Side-chain replacements in a minibinder for a Bradyrhizobium universal stress protein

The binder covered the N-terminal strand of a universal stress protein from Bradyrhizobium and the helices flanking it, one rich in arginine and the other offering mostly hydrophobic side chains. All structures and binding outcomes here were computed rather than measured.

Target sequence: MIIVAATDFSTRSHRALRQAGLLARSRRAELHLVHVVDEDQPADLVRMEEREAQRVLVEQIGSMPELHDARCYPTVVKGHPFDGILRAAAAVGQISS

Starting binder: DDNYLIVIFPDLTILIIDRETGDKAMIYWDFEKDPSVIATLPSGKRLLFYFEDGNVYMRELPN

Co-folded model of the target and the binder:
Amino acid sequence: MIIVAATDFSTRSHRALRQAGLLARSRRAELHLVHVVDEDQPADLVRMEEREAQRVLVEQIGSMPELHDARCYPTVVKGHPFDGILRAAAAVGQISS
Amino acid sequence: DDNYLIVIFPDLTILIIDRETGDKAMIYWDFEKDPSVIATLPSGKRLLFYFEDGNVYMRELPN
């Protein structure tokens, strides 16, 4: 089993990450945390948001017990939110098979 | 034997993909309480949601 959990850094998505962490630990599955940066912006802004998102993902993994104790890997992708999430999920599924 | 890909969206929609068959299902989870454990049955088409009060809920993937 492979788990991909997307976050928009909202309170609701934070609860989603907790659930994903619990499932990953229960199944001893890899958990990939994904954030999508909107690419329809000036390139400098996209790069800055990518760096900040990566930093925040790493912080969440270190601070949330459900993620810290799981095999959890941060990933930041560019694109539209739902398409970006699906592309990241597809890539992870191919690598782990 | 567990070939599932689980995609959890920020709105807590869950997409479950069987990587062997390509079968897909989408589940929307109601969040009055957080489950303590989420598990799958060996058949792979059912999710079990365990709660601290001892309740267990099951969601079945469509066809």

The binder's first strand paired with the target's, through backbone hydrogen bonds from binder Y4, I6 and I8 to target I2, V4 and A6. Each design was made from the incumbent, the best binder up to that point, and compared with it.

Design 1 was L12F/F31S. Binder L12, on the second strand, had rested against target R12 and A16, while the loop backbone at F31 hydrogen-bonded to target R15. In the model, the pair appeared to improve binding, and both replacements were carried forward. F12 lay against target R15 and A16, S31 had no steady contact, and binder D34 gained a salt bridge to target R12. The ring may suit the flat face and long stem of arginine, though neither replacement was made alone.

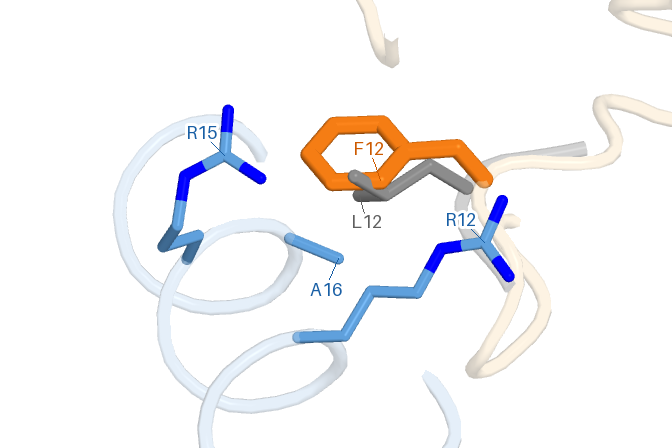
L12F beside target R12, R15 and A16, with the old side chain gray, the new one orange and target residues blue. Throughout, dashed lines are the polar contacts of just the one model drawn; only those that persist from model to model count as bonds in the text.

Design 2, D2N/D11E, changed two loop residues. Binder D2 had hydrogen-bonded to and packed against target M1 and formed a salt bridge with R27; the D11 backbone bonded to target R12. The variant likely ranked below the incumbent as a binder. E11 kept its bond, but N2 retained only a hydrogen bond to the M1 backbone. Removing the charge opposite R27 was a plausible cause.

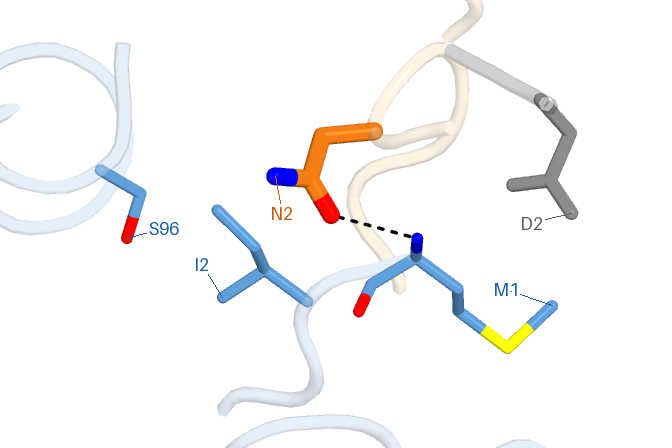
D2N near target M1, I2 and S96, with the old binder laid onto the new pose.

Design 3 made R19Y, at a binder loop residue that had only grazed target I2 and G93. The replacement was predicted to make the binder less sticky. Y19 settled against G93, while binder I6 lost contact with target I3. A rigid ring may fit this edge less easily than a flexible, charged chain.

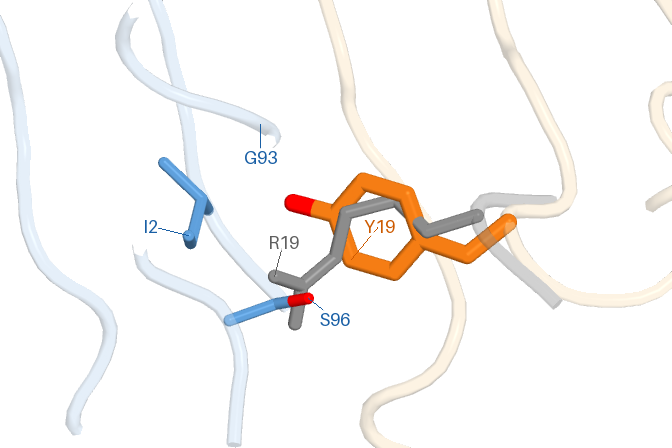
R19Y with target I2, G93 and S96.

Design 4 was F9L/F12L. Binder F9, on the first strand, had lain against target F82 and I85, and F12 against R15 and A16 on the other helix. The computed grip was far looser than before. No reliable bound arrangement emerged, so new contacts could not be assigned. Shrinking both rings may have removed support on both sides of the paired strands.

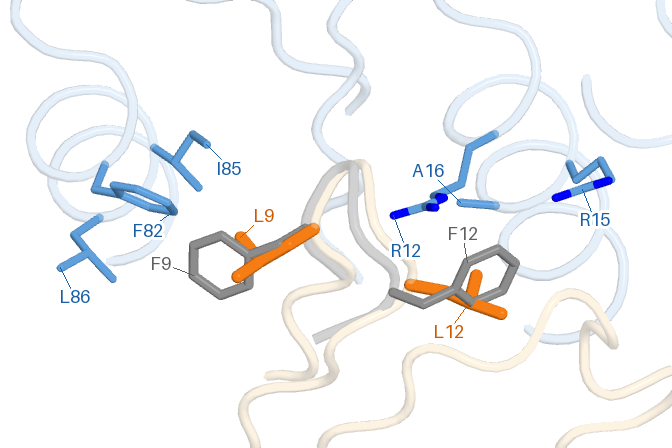
F9L/F12L with target R12, R15, A16, F82, I85 and L86.

Design 5 combined R19L/D34Q. Binder R19 had brushed target I2 and G93, and loop residue D34 had formed salt bridges with target R12 and R15. The modelled binder appeared far worse at binding. It could not be placed on the target with confidence. Losing an acid beside the arginines may have contributed, but the two effects could not be separated.

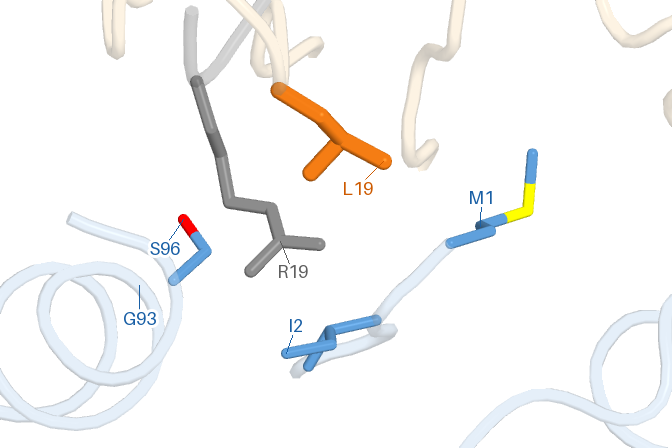
R19L near target M1, I2, G93 and S96, with the variant laid onto the earlier design's pose.

Design 6, F12V, replaced the binder ring that touched target R15 and A16. With it, the binder likely fell below the incumbent. V12 reached target R12 and A16 but not R15, much as the original leucine had. This single replacement suggested that hydrophobicity alone was insufficient here, and that the ring's breadth mattered.

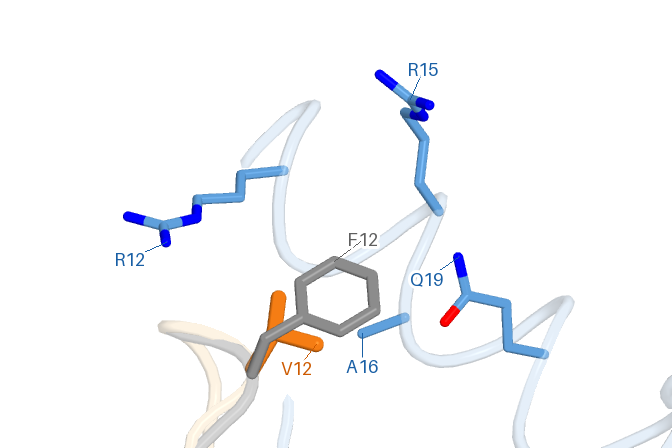
F12V with target R12, R15, A16 and Q19.

Design 7 was P10Q/D34Y. Binder P10, just past the first strand, had nestled against target A6, T7 and D8, while D34 paired with target R12 and R15. The replacements lowered predicted stickiness. Q10 touched the same residues as the proline, and Y34 leaned on R12 without either salt bridge. The loss of charge or of proline's rigidity could have been responsible.

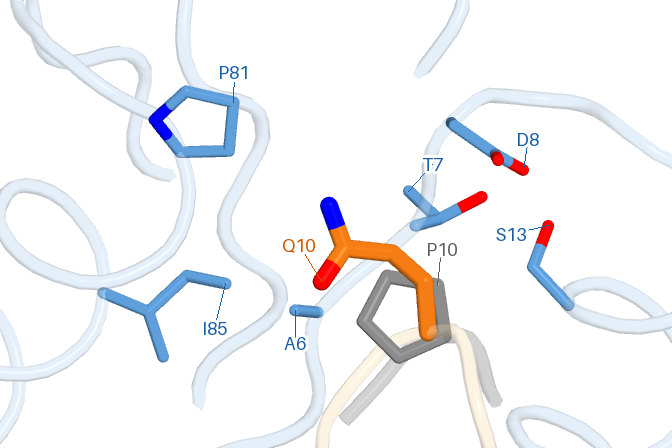
P10Q with target A6, T7, D8 and S13.

Design 8 made F12E/S36I. Binder F12 had covered target R15 and A16, and the backbone of S36, on the fourth strand, had bonded to target Q19. The variant's expected grip was looser. E12 formed salt bridges with target R12 and R15, while I36 lost the Q19 bond and merely skimmed target L22. The new charge pairs apparently did not repay what was lost.

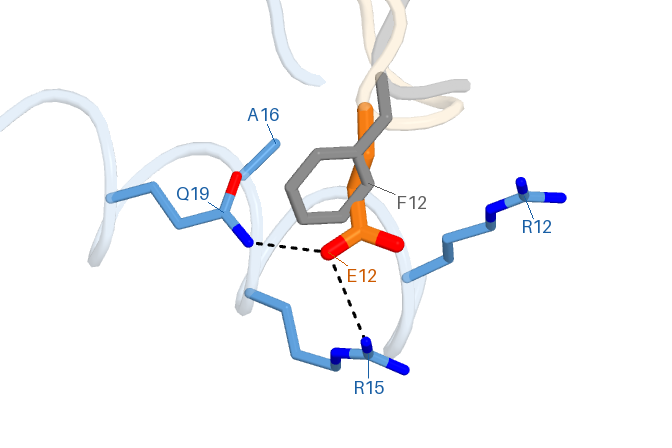
F12E with target R12, R15, A16 and Q19.

Design 9 was F9I/P10R, at binder residues that had touched target F82 and I85, and A6, T7 and D8, respectively. In the model, this appeared to leave a poorer binder. The binder shifted: I9 reached only F82, R10 formed a salt bridge with D8, and binder D30 and E32 paired with target arginines. Again, added salt bridges seemed not to offset lost packing.

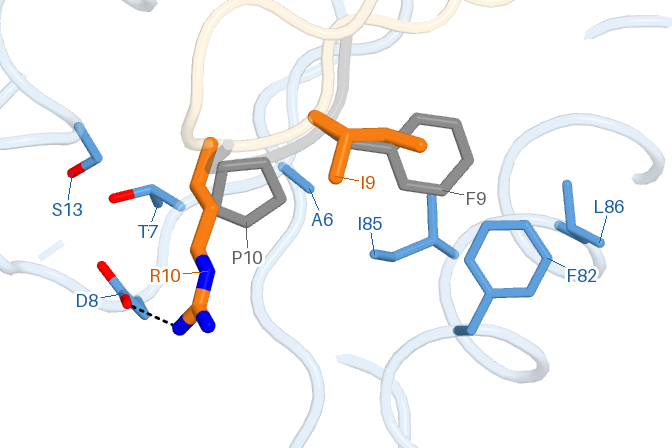
F9I/P10R with target A6, T7, D8, F82 and I85.

Design 10 combined L15R/S36L. Binder L15, on the second strand, had scarcely reached target L86, and the S36 backbone had bonded to target Q19. The variant probably ranked beneath the incumbent. L36 kept that bond, and binder R15 and F9 both packed against L86. These contacts did not explain the result, although a charge beside a hydrophobic patch may be costly.

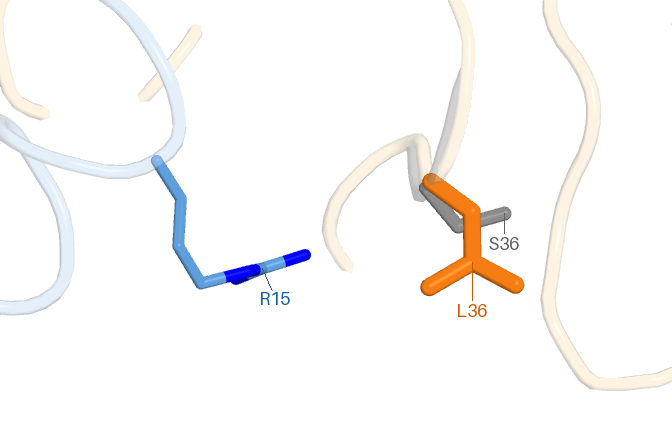
S36L with target R15.

Design 11, L5W, changed a first-strand binder residue that had sat against target I2 and A89. It rendered the binder far less sticky in the prediction. W5 kept I2 but met target A90 and G93 instead of A89. Binder D2 lost a hydrogen bond to target M1, and I6 lost touch with target I3. The indole was probably too bulky, disturbing its neighbours along the strand.

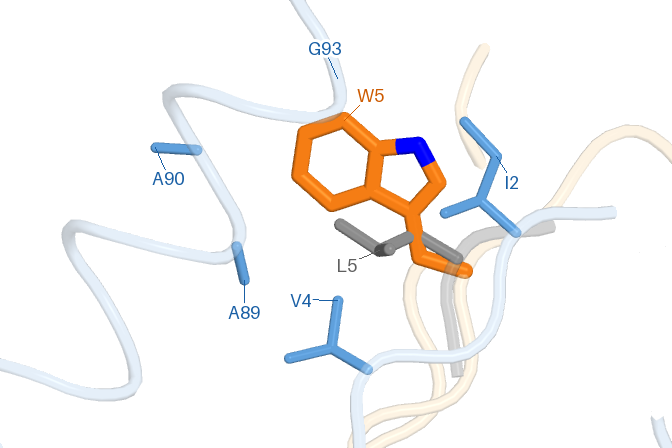
L5W with target I2, V4, A89, A90 and G93.

Design 12 made I6S. Binder I6 had packed against target M1 and I3 while its backbone bonded to I2 and V4. The predicted grip was far tighter, and this design became the incumbent. S6 kept only the backbone bonds. Elsewhere, binder P10 reached target S13, F12 reached Q19, and the W29 backbone bonded to Q19, while D34 lost its salt bridges. A smaller side chain may have let the binder settle better against the arginine-rich helix.

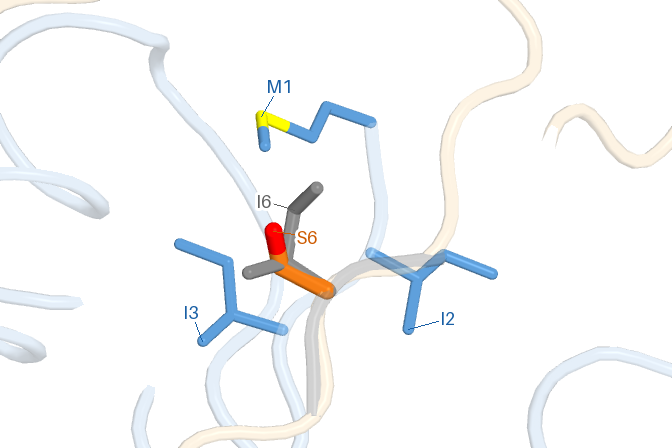
I6S with target M1, I2 and I3.

Design 13 was E32D. In the new incumbent, binder loop residue E32 had formed salt bridges with target R15 and R18. Modelled binding appeared far worse. D32 held no steady contact, binder D34 returned to target R12 and R15, and the contacts of P10 with target S13 and W29 with Q19 disappeared. Aspartate has the same charge but is one methylene shorter, so reach was the likely problem.

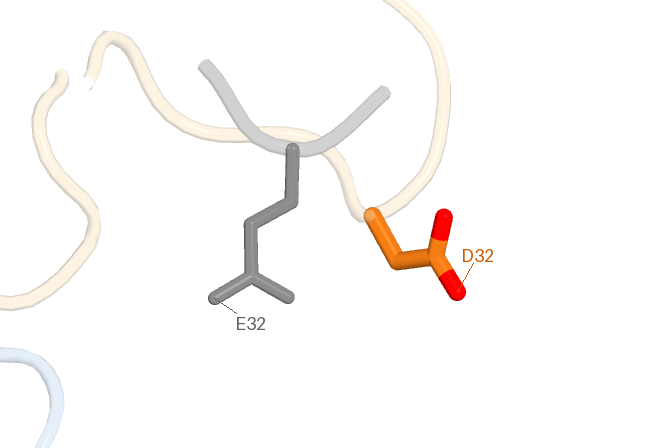
E32D, with the old binder laid onto the new pose and no target residue close enough to draw.

Design 14, E52K, reversed a charge on the binder's fifth strand, where E52 had made no lasting contact with the target. The variant likely ranked alongside the incumbent and was not kept. K52 made none either, which probably explained the tolerance.

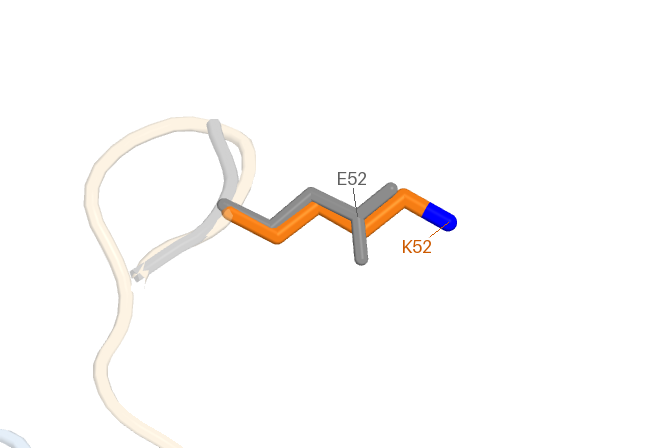
E52K, with no target residue close enough to draw.

Design 15 made W29F on the binder's third strand, where W29 had touched target Q19 and bonded to it through the backbone. Predicted stickiness was about unchanged, and W29 stayed. F29 preserved both interactions, and binder V56 also reached Q19. The smaller ring seemed sufficient.

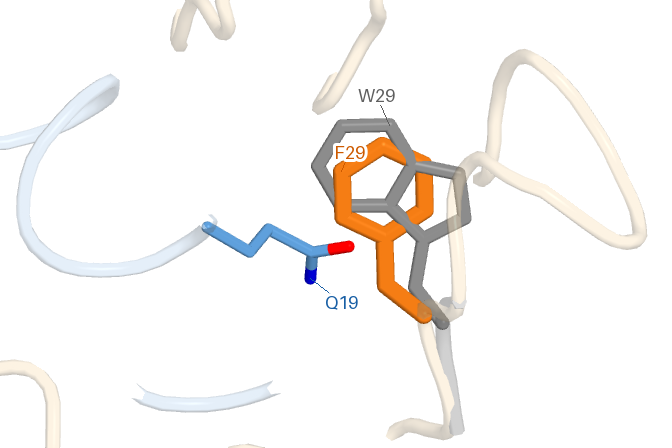
W29F with target Q19.

Design 16 was R19K/K33E. Binder R19 by then lay against target G93 and hydrogen-bonded to its backbone, whereas loop residue K33 had no steady partner on the target. The computed grip was about as tight as before, and the incumbent stood. K19 only brushed target I2, G93, S96 and S97, and E33 remained unengaged. The G93 bond therefore seemed dispensable.

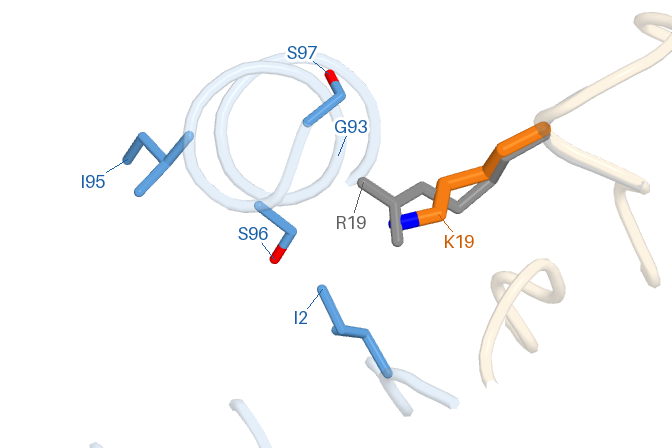
R19K with target I2, G93, I95, S96 and S97.

Design 17 combined S6I/R19K. Binder S6 had made backbone bonds to target I2 and V4, and R19 had engaged target G93. In the model, the pair appeared to leave the binder far worse at binding. I6 touched target M1, and K19 touched G93 and I95. Binder P10 lost target S13, F12 lost R12, and W29 lost its bond to Q19. Since I6S alone had helped greatly and R19K had been tolerated alongside K33E, isoleucine was the likelier cause.

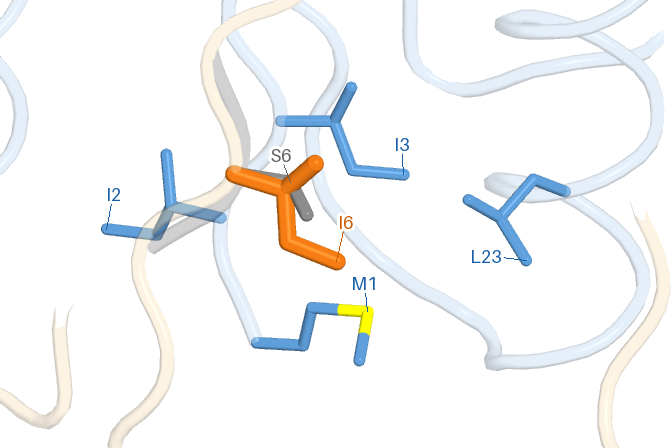
S6I with target M1, I2, I3 and L23.

The best overall was design 12, carrying I6S/L12F/F31S. It was predicted to bind far better than the starting binder, with a confidently modelled interface.

Final binder: DDNYLSVIFPDFTILIIDRETGDKAMIYWDSEKDPSVIATLPSGKRLLFYFEDGNVYMRELPN

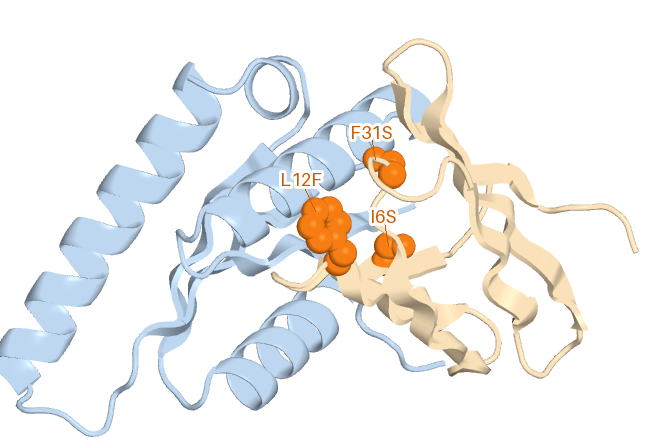
The whole final complex, with the target pale blue, the binder pale orange and the side chains of I6S/L12F/F31S as orange spheres.

The predictions favored a binder that paired its backbone at positions 4, 6 and 8 with target I2, V4 and A6. Along that strand they preferred leucine to tryptophan at 5, and serine to isoleucine at 6, even though isoleucine touched more of the target locally. Binder I8 packed against target I3, A5 and A20 but was never varied. Phenylalanine was favored at 12, where it spread over target R12, R15, A16 and Q19. Binder F9 against target F82 and I85, and P10 against A6, T7, D8 and S13, also seemed worth keeping, though each was changed only alongside another residue.

Around this core, the predictions favored acids able to reach the target's arginines: glutamate at binder 32 for R15 and R18 and, less certainly, aspartate at 2 for R27. Either aromatic tried at 29 served beside target Q19, which binder S31 also hydrogen-bonded. Binder V56, Y57 and M58 covered target L22, L23, S26 and R27, but their preferences went untested. Positions 33 and 52 tolerated charge reversal, and 19 accepted lysine. The changes to avoid, by these predictions, were added bulk at 5 or 6, smaller nonaromatic residues at 9 or 12, tyrosine at 19, a shorter acid at 32, and salt bridges gained at the expense of close packing.